The target is an ArnR1-like winged helix-turn-helix domain-containing protein from an unclassified Sulfolobus.

Target sequence: MLLKKKRNSLEITITMLEACTDGINKTKLMYKVNLSTRPFNKYLNQLVKSGYIKREGNLYKLTEKGMKYLQRAREYLELAKKLEELRKEIDK

Starting minibinder: SLAELERVLPRLEQSDTPVGRKLARITRFAINMRREFAADLRGEEAEEPEVQPVASEIEPGDAEAFSRFFEENGIMSAREFIDLVLDN

Computed backbone of the complex, before any changes:
Amino acid sequence: MLLKKKRNSLEITITMLEACTDGINKTKLMYKVNLSTRPFNKYLNQLVKSGYIKREGNLYKLTEKGMKYLQRAREYLELAKKLEELRKEIDK
Amino acid sequence: SLAELERVLPRLEQSDTPVGRKLARITRFAINMRREFAADLRGEEAEEPEVQPVASEIEPGDAEAFSRFFEENGIMSAREFIDLVLDN
Repeated sequence: MLLKKKRNSLEITITMLEACTDGINKTKLMYKVNLSTRPFNKYLNQLVKSGYIKREGNLYKLTEKGMKYLQRAREYLELAKKLEELRKEIDK
Repeated sequence: SLAELERVLPRLEQSDTPVGRKLARITRFAINMRREFAADLRGEEAEEPEVQPVASEIEPGDAEAFSRFFEENGIMSAREFIDLVLDN
């Protein structure tokens, strides 16, 4: 439960950051990440507060800090995938 | 939890083996990811962690190598370590 919840949160963050690469309005962003309004606003507000996304008029755009974080988040997901494979080997 | 990762790291770093050093790098990467997110919630500027690829360090045979390392050092099981990094 906790593992799946934590990884889903990071995957949502990655999807949101990727969608903001070239700037995107809030409505299109929400559809792209497939979240209801309340969790969507929670994630978006957190990423803006952290400086990973900046608001420019009606668009949300990935910052340089956000791009670097996206790279680290992707690396963590790849690590998680490989560790899950190792866990299967250990359980065998 | 972050606290458990922080307690394990120094024991991995005390190891004088390549397996122990690999485990320490994985642990440090996980700590850095969690600290960065927590610092942002508090409005603090986190130090940008040094970027090192850790996923590519996972190799065939590491399941046995990690299991042997943890058995010999008595820290925890390899399964428990993996679950800790994956945030179980």

All structures and binding outcomes here come from computed models of the complex, and none is measured.

With the binder replacements glutamate 48 to aspartate and aspartate 87 to tryptophan, is the candidate predicted to hold the target as well as the starting design? Yes, just as well. The shorter Asp48 loses its salt bridges to target Lys68 and Arg72, while Trp87 gives up the bridge to target Lys6 and only grazes Leu3. These loop charges seem dispensable here. The starting design remains the reference, the best design so far, from which each candidate is made.

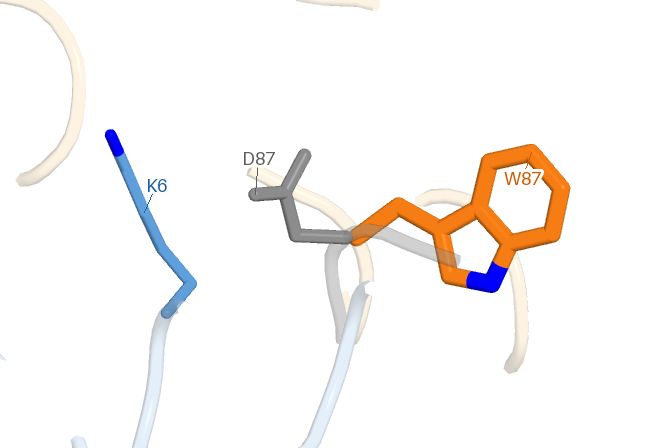
Aspartate 87 to tryptophan near target Lys6, with the old side chain gray, the new one orange and target residues blue. Throughout, dashed lines are the polar contacts of just the one model drawn; some don't hold up in repeat predictions, and the text doesn't count them.

Will the modelled binding be less tight after proline 53 to leucine and valine 54 to isoleucine? No, about equally tight, so the reference stays. Loop position 53 only brushes target Glu75 either way. Ile54 loses valine's packing against target Glu75 and Leu79 but keeps the backbone hydrogen bond to Glu75, which may matter more than the side chain.

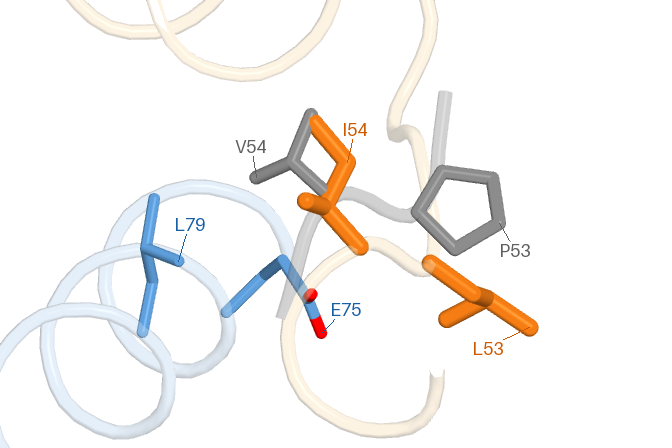
Proline 53 to leucine and valine 54 to isoleucine beside target Glu75 and Leu79.

Would phenylalanine 66 to methionine with isoleucine 82 to arginine make predicted binding weaker or stronger? Weaker, most likely, and neither is kept. Met66 in helix 3 scarcely reaches target Leu86, where phenylalanine rests. In helix 4, Arg82 leaves target Leu83 and Leu86 and lies against Glu84 and the like-charged Arg87. Lost hydrophobic contact and repulsion could both contribute.

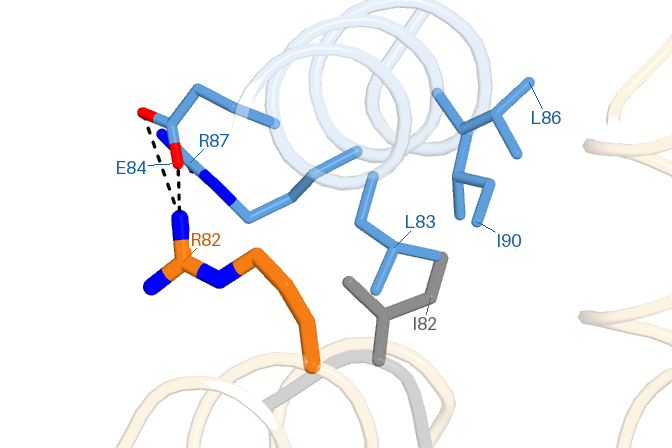
Isoleucine 82 to arginine among target Leu83, Glu84, Leu86 and Arg87.

Does the candidate with phenylalanine 37 to threonine and alanine 63 to serine still hold on as well in the model? Yes, about as well, leaving the reference unchanged. The small Thr37 in helix 2 loses contact with target Gln46, while the hydroxyl-bearing Ser63 in helix 3 adds a hydrogen bond to target Glu89. The effects may cancel, or both may be minor.

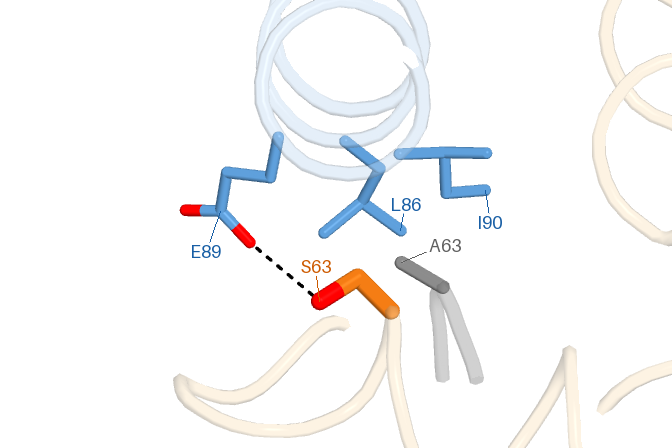
Alanine 63 to serine near target Leu86, Glu89 and Ile90.

Will the target be bound less tightly after aspartate 62 to valine and isoleucine 82 to tryptophan? Yes, looser binding is predicted, and the pair is dropped. Val62 in helix 3 still meets target Leu86. Trp82 keeps target Leu83 and Arg87 but loses Leu86, and the binder's own Leu86 comes off target Leu83. The large ring may fit poorly where isoleucine sits.

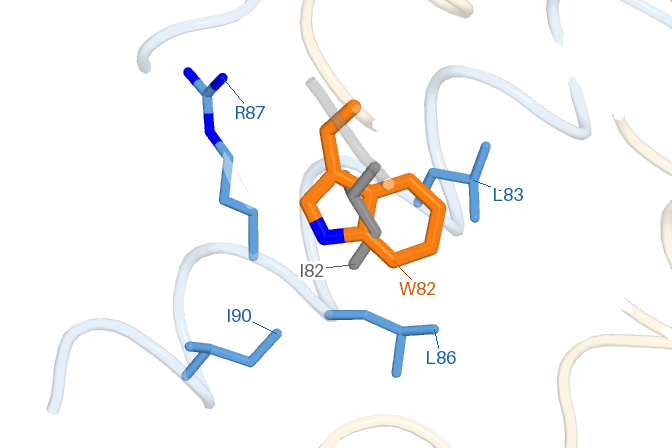
Isoleucine 82 to tryptophan among target Leu83, Leu86, Arg87 and Ile90.

Would phenylalanine 29 to tryptophan with aspartate 40 to leucine bind more weakly than the reference, or more strongly? More strongly, the model predicts, and this becomes the reference. Both sit in helix 2. Trp29 covers target Glu75, Tyr76 and Leu79, as phenylalanine does. Leu40 gives up aspartate's salt bridge to target Lys65 and hydrogen bond to Tyr52, instead nestling among Thr13, Leu47, Tyr52 and Tyr69, with a backbone hydrogen bond to Ser50. Binder Phe37 also gains target Ser9, Leu10 and Thr13. This largely nonpolar patch plausibly suits leucine, though neither replacement is tested alone.

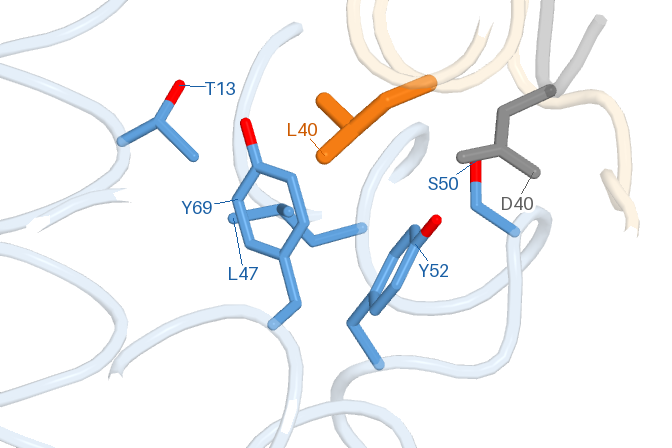
Aspartate 40 to leucine among target Thr13, Leu47, Ser50, Tyr52 and Tyr69, with the old binder laid onto the new pose.

With glutamate 36 to asparagine and glutamate 44 to glutamine, is the predicted hold as good as before? No, it is poorer, and the reference stands. Glu36 in helix 2 forms a salt bridge with target Arg72, hydrogen bonds to Tyr52 and leans on Tyr69, whereas the shorter, neutral asparagine merely skims Tyr69. Loop residue Gln44 loses the backbone hydrogen bond to target Ser50, and binder Glu48 loses its bridge to target Arg72.

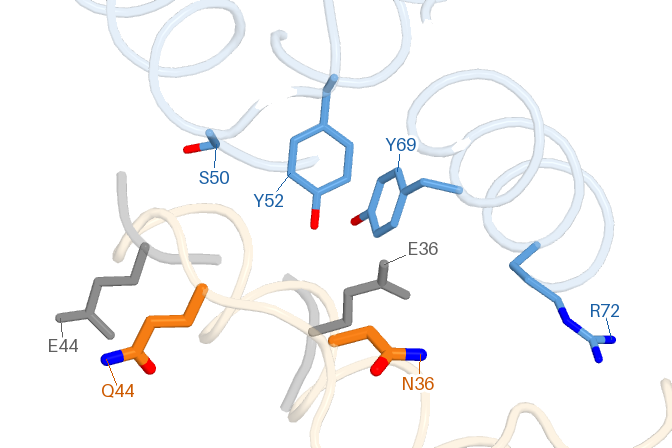
Glutamate 36 to asparagine and glutamate 44 to glutamine near target Ser50, Tyr52, Tyr69 and Arg72.

Will binding be less tight after glutamate 36 to isoleucine and arginine 79 to leucine? Yes, far less tight in the model, so neither is retained. Ile36 keeps target Tyr69 but cannot make the polar bonds to Tyr52 and Arg72. In helix 4, Leu79 removes a like-charge encounter with target Arg87 and gains Ile90, but forfeits the salt bridge to Asp91. Another setback involving Glu36 suggests its carboxylate matters, although position 79 may share the cost.

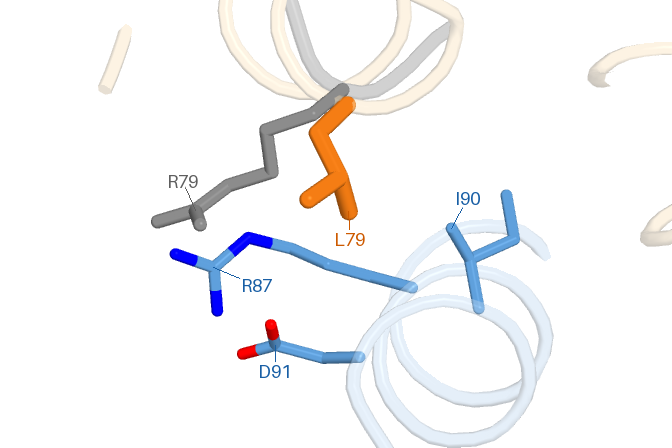
Arginine 79 to leucine beside target Arg87, Ile90 and Asp91.

Would glutamate 44 to isoleucine with alanine 63 to glutamate weaken or strengthen computed binding? Probably neither, and the reference is unchanged. Ile44 loses the backbone hydrogen bond to target Ser50, and Glu63 settles against target Glu89 despite their like charges. Both positions appear fairly tolerant.

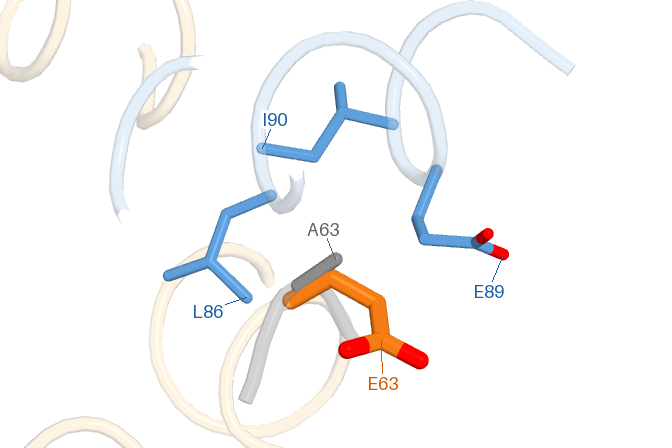
Alanine 63 to glutamate near target Leu86, Glu89 and Ile90.

Does the candidate with glycine 43 to phenylalanine and glutamate 44 to glutamine hold on as well as the reference? No, it is expected to hold less well and is set aside. In the loop, Phe43 gains packing against target Gln46 and Lys49, but Gln44 has no lasting contact, and binder Leu40 loses target Thr13 and Tyr69. The altered loop may unseat that leucine.

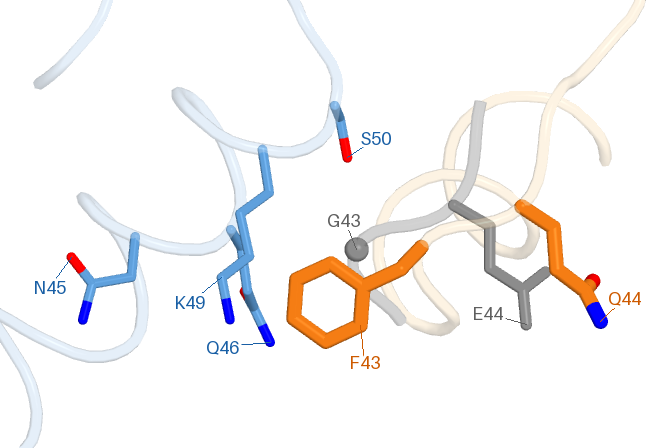
Glycine 43 to phenylalanine and glutamate 44 to glutamine beside target Gln46, Lys49 and Ser50.

Will the target be held less tightly after glycine 43 to aspartate and glutamate 48 to aspartate? Yes, according to the prediction, so the reference stays. Asp43 only grazes target Lys65, and Asp48 loses the salt bridge to target Arg72. Binder Phe37 and Leu40 both come away from target Thr13. Since Asp48 is tolerated in the first candidate, suspicion falls on losing glycine's backbone freedom, though the reference differs.

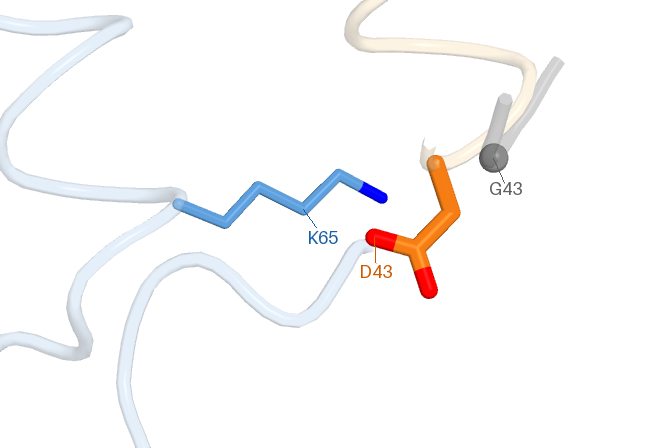
Glycine 43 to aspartate near target Lys65, with the old binder laid onto the new pose.

Would glutamate 45 to aspartate with alanine 63 to isoleucine give weaker or stronger binding? Probably neither: the predictions are roughly equal, and the pair is not kept. Loop residue Asp45 trades contact with target Ser50 for a salt bridge to Lys65. Ile63 adds hydrophobic contact with target Leu86 and Ile90, but binder Asp62 leaves that leucine, perhaps offsetting the gain.

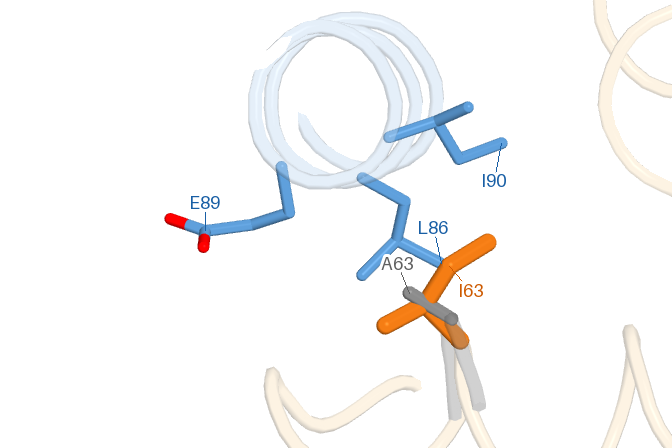
Alanine 63 to isoleucine beside target Leu86, Glu89 and Ile90.

With phenylalanine 37 to methionine and leucine 41 to glutamate, does the binder still hold on as well? Yes, and even better in the model, making this the reference. In helix 2, flexible Met37 keeps target Leu10 and exchanges Ser9 and Thr13 for Lys6. Glu41 makes a backbone hydrogen bond to target Gln46, which leucine hardly reaches. Binder Leu40 gains target Gln46 while losing Thr13 and its bond to Ser50, and binder Glu36 loses its bond to target Tyr52. The helix may sit better overall, but neither replacement can take sole credit.

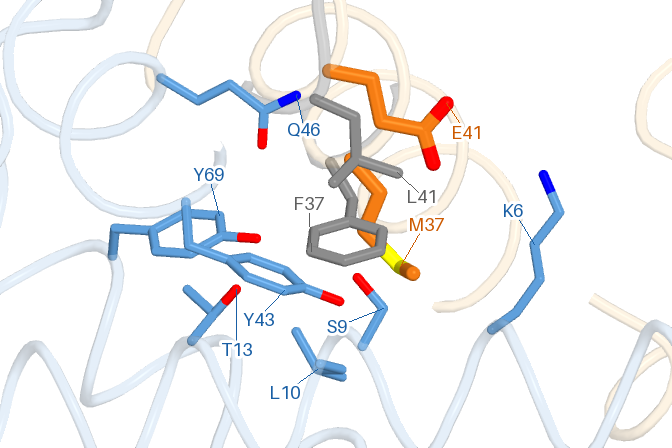
Phenylalanine 37 to methionine and leucine 41 to glutamate near target Lys6, Leu10, Thr13 and Gln46.

Will predicted binding be less tight after leucine 40 to tryptophan and serine 56 to tyrosine? Yes, far less tight, and both are discarded. Trp40 gains target Tyr43 but loses Tyr69, and the backbone hydrogen bonds from binder Glu41 and Glu44 to target Gln46 and Ser50 disappear. Loop residue Tyr56 only brushes target Lys82, so excess bulk at position 40 is the likelier cause.

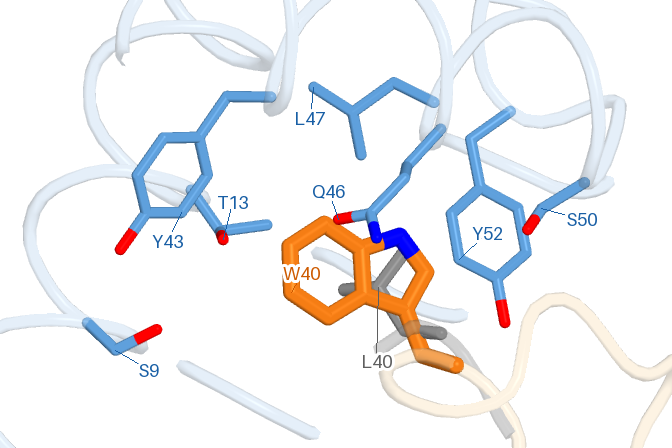
Leucine 40 to tryptophan among target Tyr43, Gln46, Leu47 and Tyr52.

Would alanine 30 to leucine with aspartate 62 to tryptophan make modelled binding weaker or stronger? Much weaker, most likely, so the reference stands. Leu30 in helix 2 presses on target Leu3 and Tyr76, where alanine only skims Tyr76, and Trp62 nearly loses target Leu86. The whole binder shifts, pulling its Glu36 off target Tyr69 and its Met37 off target Leu10. Either larger side chain could be displacing it.

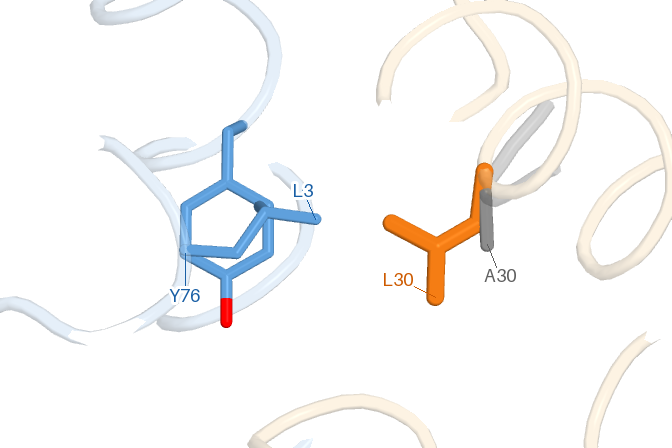
Alanine 30 to leucine beside target Leu3 and Tyr76, with the old binder laid onto the new pose.

Does the candidate with valine 85 to tryptophan and leucine 86 to isoleucine hold on as well as before? Yes, just as well by prediction, and the reference remains. In helix 4, Trp85 spreads over target Tyr76, Leu79 and Leu83 but lacks valine's backbone hydrogen bond to Tyr76. Ile86 exchanges target Ala80 and Leu83 for Leu3 and Arg87. The gains and losses seem to balance.

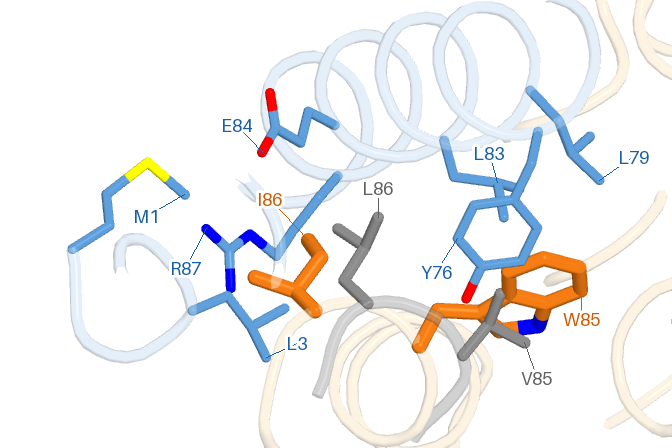
Valine 85 to tryptophan and leucine 86 to isoleucine near target Leu3, Tyr76, Leu79, Leu83 and Arg87.

Will the target be bound less tightly after glutamate 44 to isoleucine and leucine 86 to isoleucine? No, about equally tightly in the model, and neither is carried forward. Ile44 retains the backbone hydrogen bond to target Ser50, which needs no acidic side chain. Ile86 meets target Ala80, Leu83 and Glu84 just as the chemically similar leucine does.

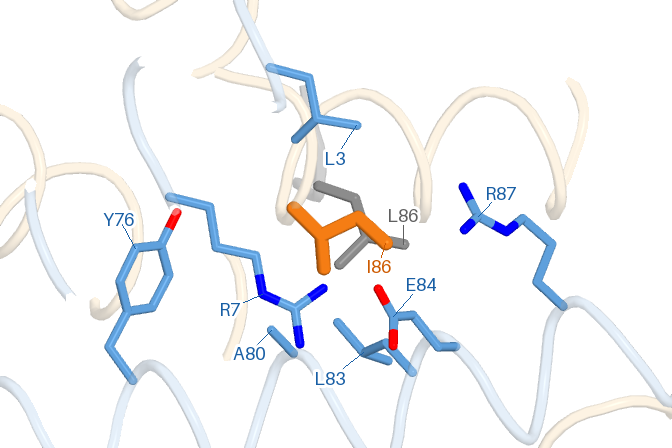
Leucine 86 to isoleucine beside target Ala80, Leu83 and Glu84.

Would tryptophan 29 to tyrosine with arginine 34 to lysine make predicted binding weaker or stronger? Stronger, most likely, and both are kept. Tyr29 loses tryptophan's contact with target Leu79, but lies against Glu75 and Tyr76 and hydrogen bonds to the backbone of Arg72. Also in helix 2, Lys34 grazes target Tyr76, whereas arginine has no lasting contact, and binder Met37 now reaches that tyrosine too. A ring with a hydroxyl may suit position 29, though its effect is not isolated.

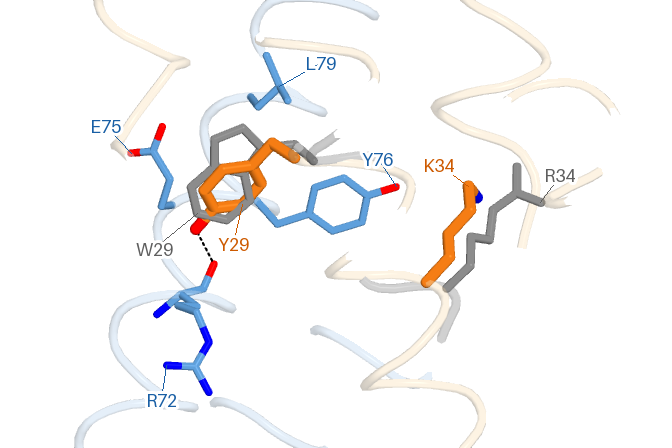
Tryptophan 29 to tyrosine and arginine 34 to lysine near target Arg72, Glu75, Tyr76 and Leu79.

This candidate is the best overall, with a confidently modelled interface and far better predicted binding than the start. It carries Tyr29, Lys34, Met37, Leu40 and Glu41, all in helix 2.

Final minibinder: SLAELERVLPRLEQSDTPVGRKLARITRYAINMKREMAALERGEEAEEPEVQPVASEIEPGDAEAFSRFFEENGIMSAREFIDLVLDN

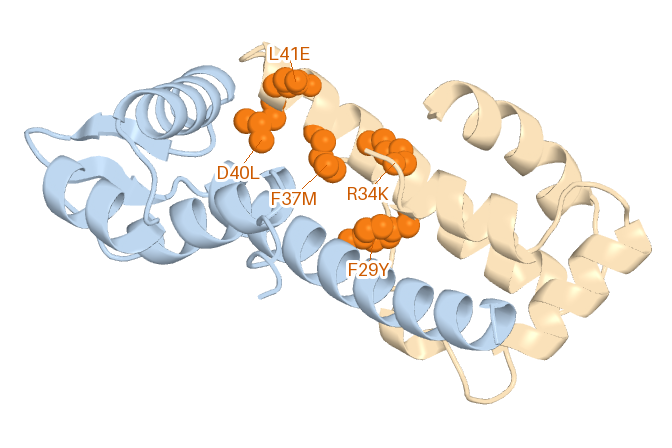
The final complex, with the target pale blue, the binder pale orange and side chains that differ from the start as orange spheres.

Against this target, the predictions favor a helix 2 with moderately sized nonpolar side chains: Leu40 against target Leu47, Tyr52 and Tyr69, Met37 against target Leu10 and Tyr76, and the unvaried Met33 between target Tyr69 and Tyr76. They also favor a hydrogen-bonding aromatic at binder position 29 and glutamate at 36, both facing target Arg72.

Further along, the favored designs keep backbone hydrogen bonds from binder positions 54 and 55 to target Glu75, hydrophobic Phe66 and Ile82 over target Leu86, and Arg79 paired with target Asp91. Binder positions 53, 63, 85 and 86 appear more forgiving.

Because replacements come in pairs, individual effects remain inferences, but the predictions argue against tryptophan at binder position 40, arginine or tryptophan at 82, added bulk at 30 and 62 together, and losing Glu36 or Gly43. They favor side chains that add contact while leaving their neighbors seated.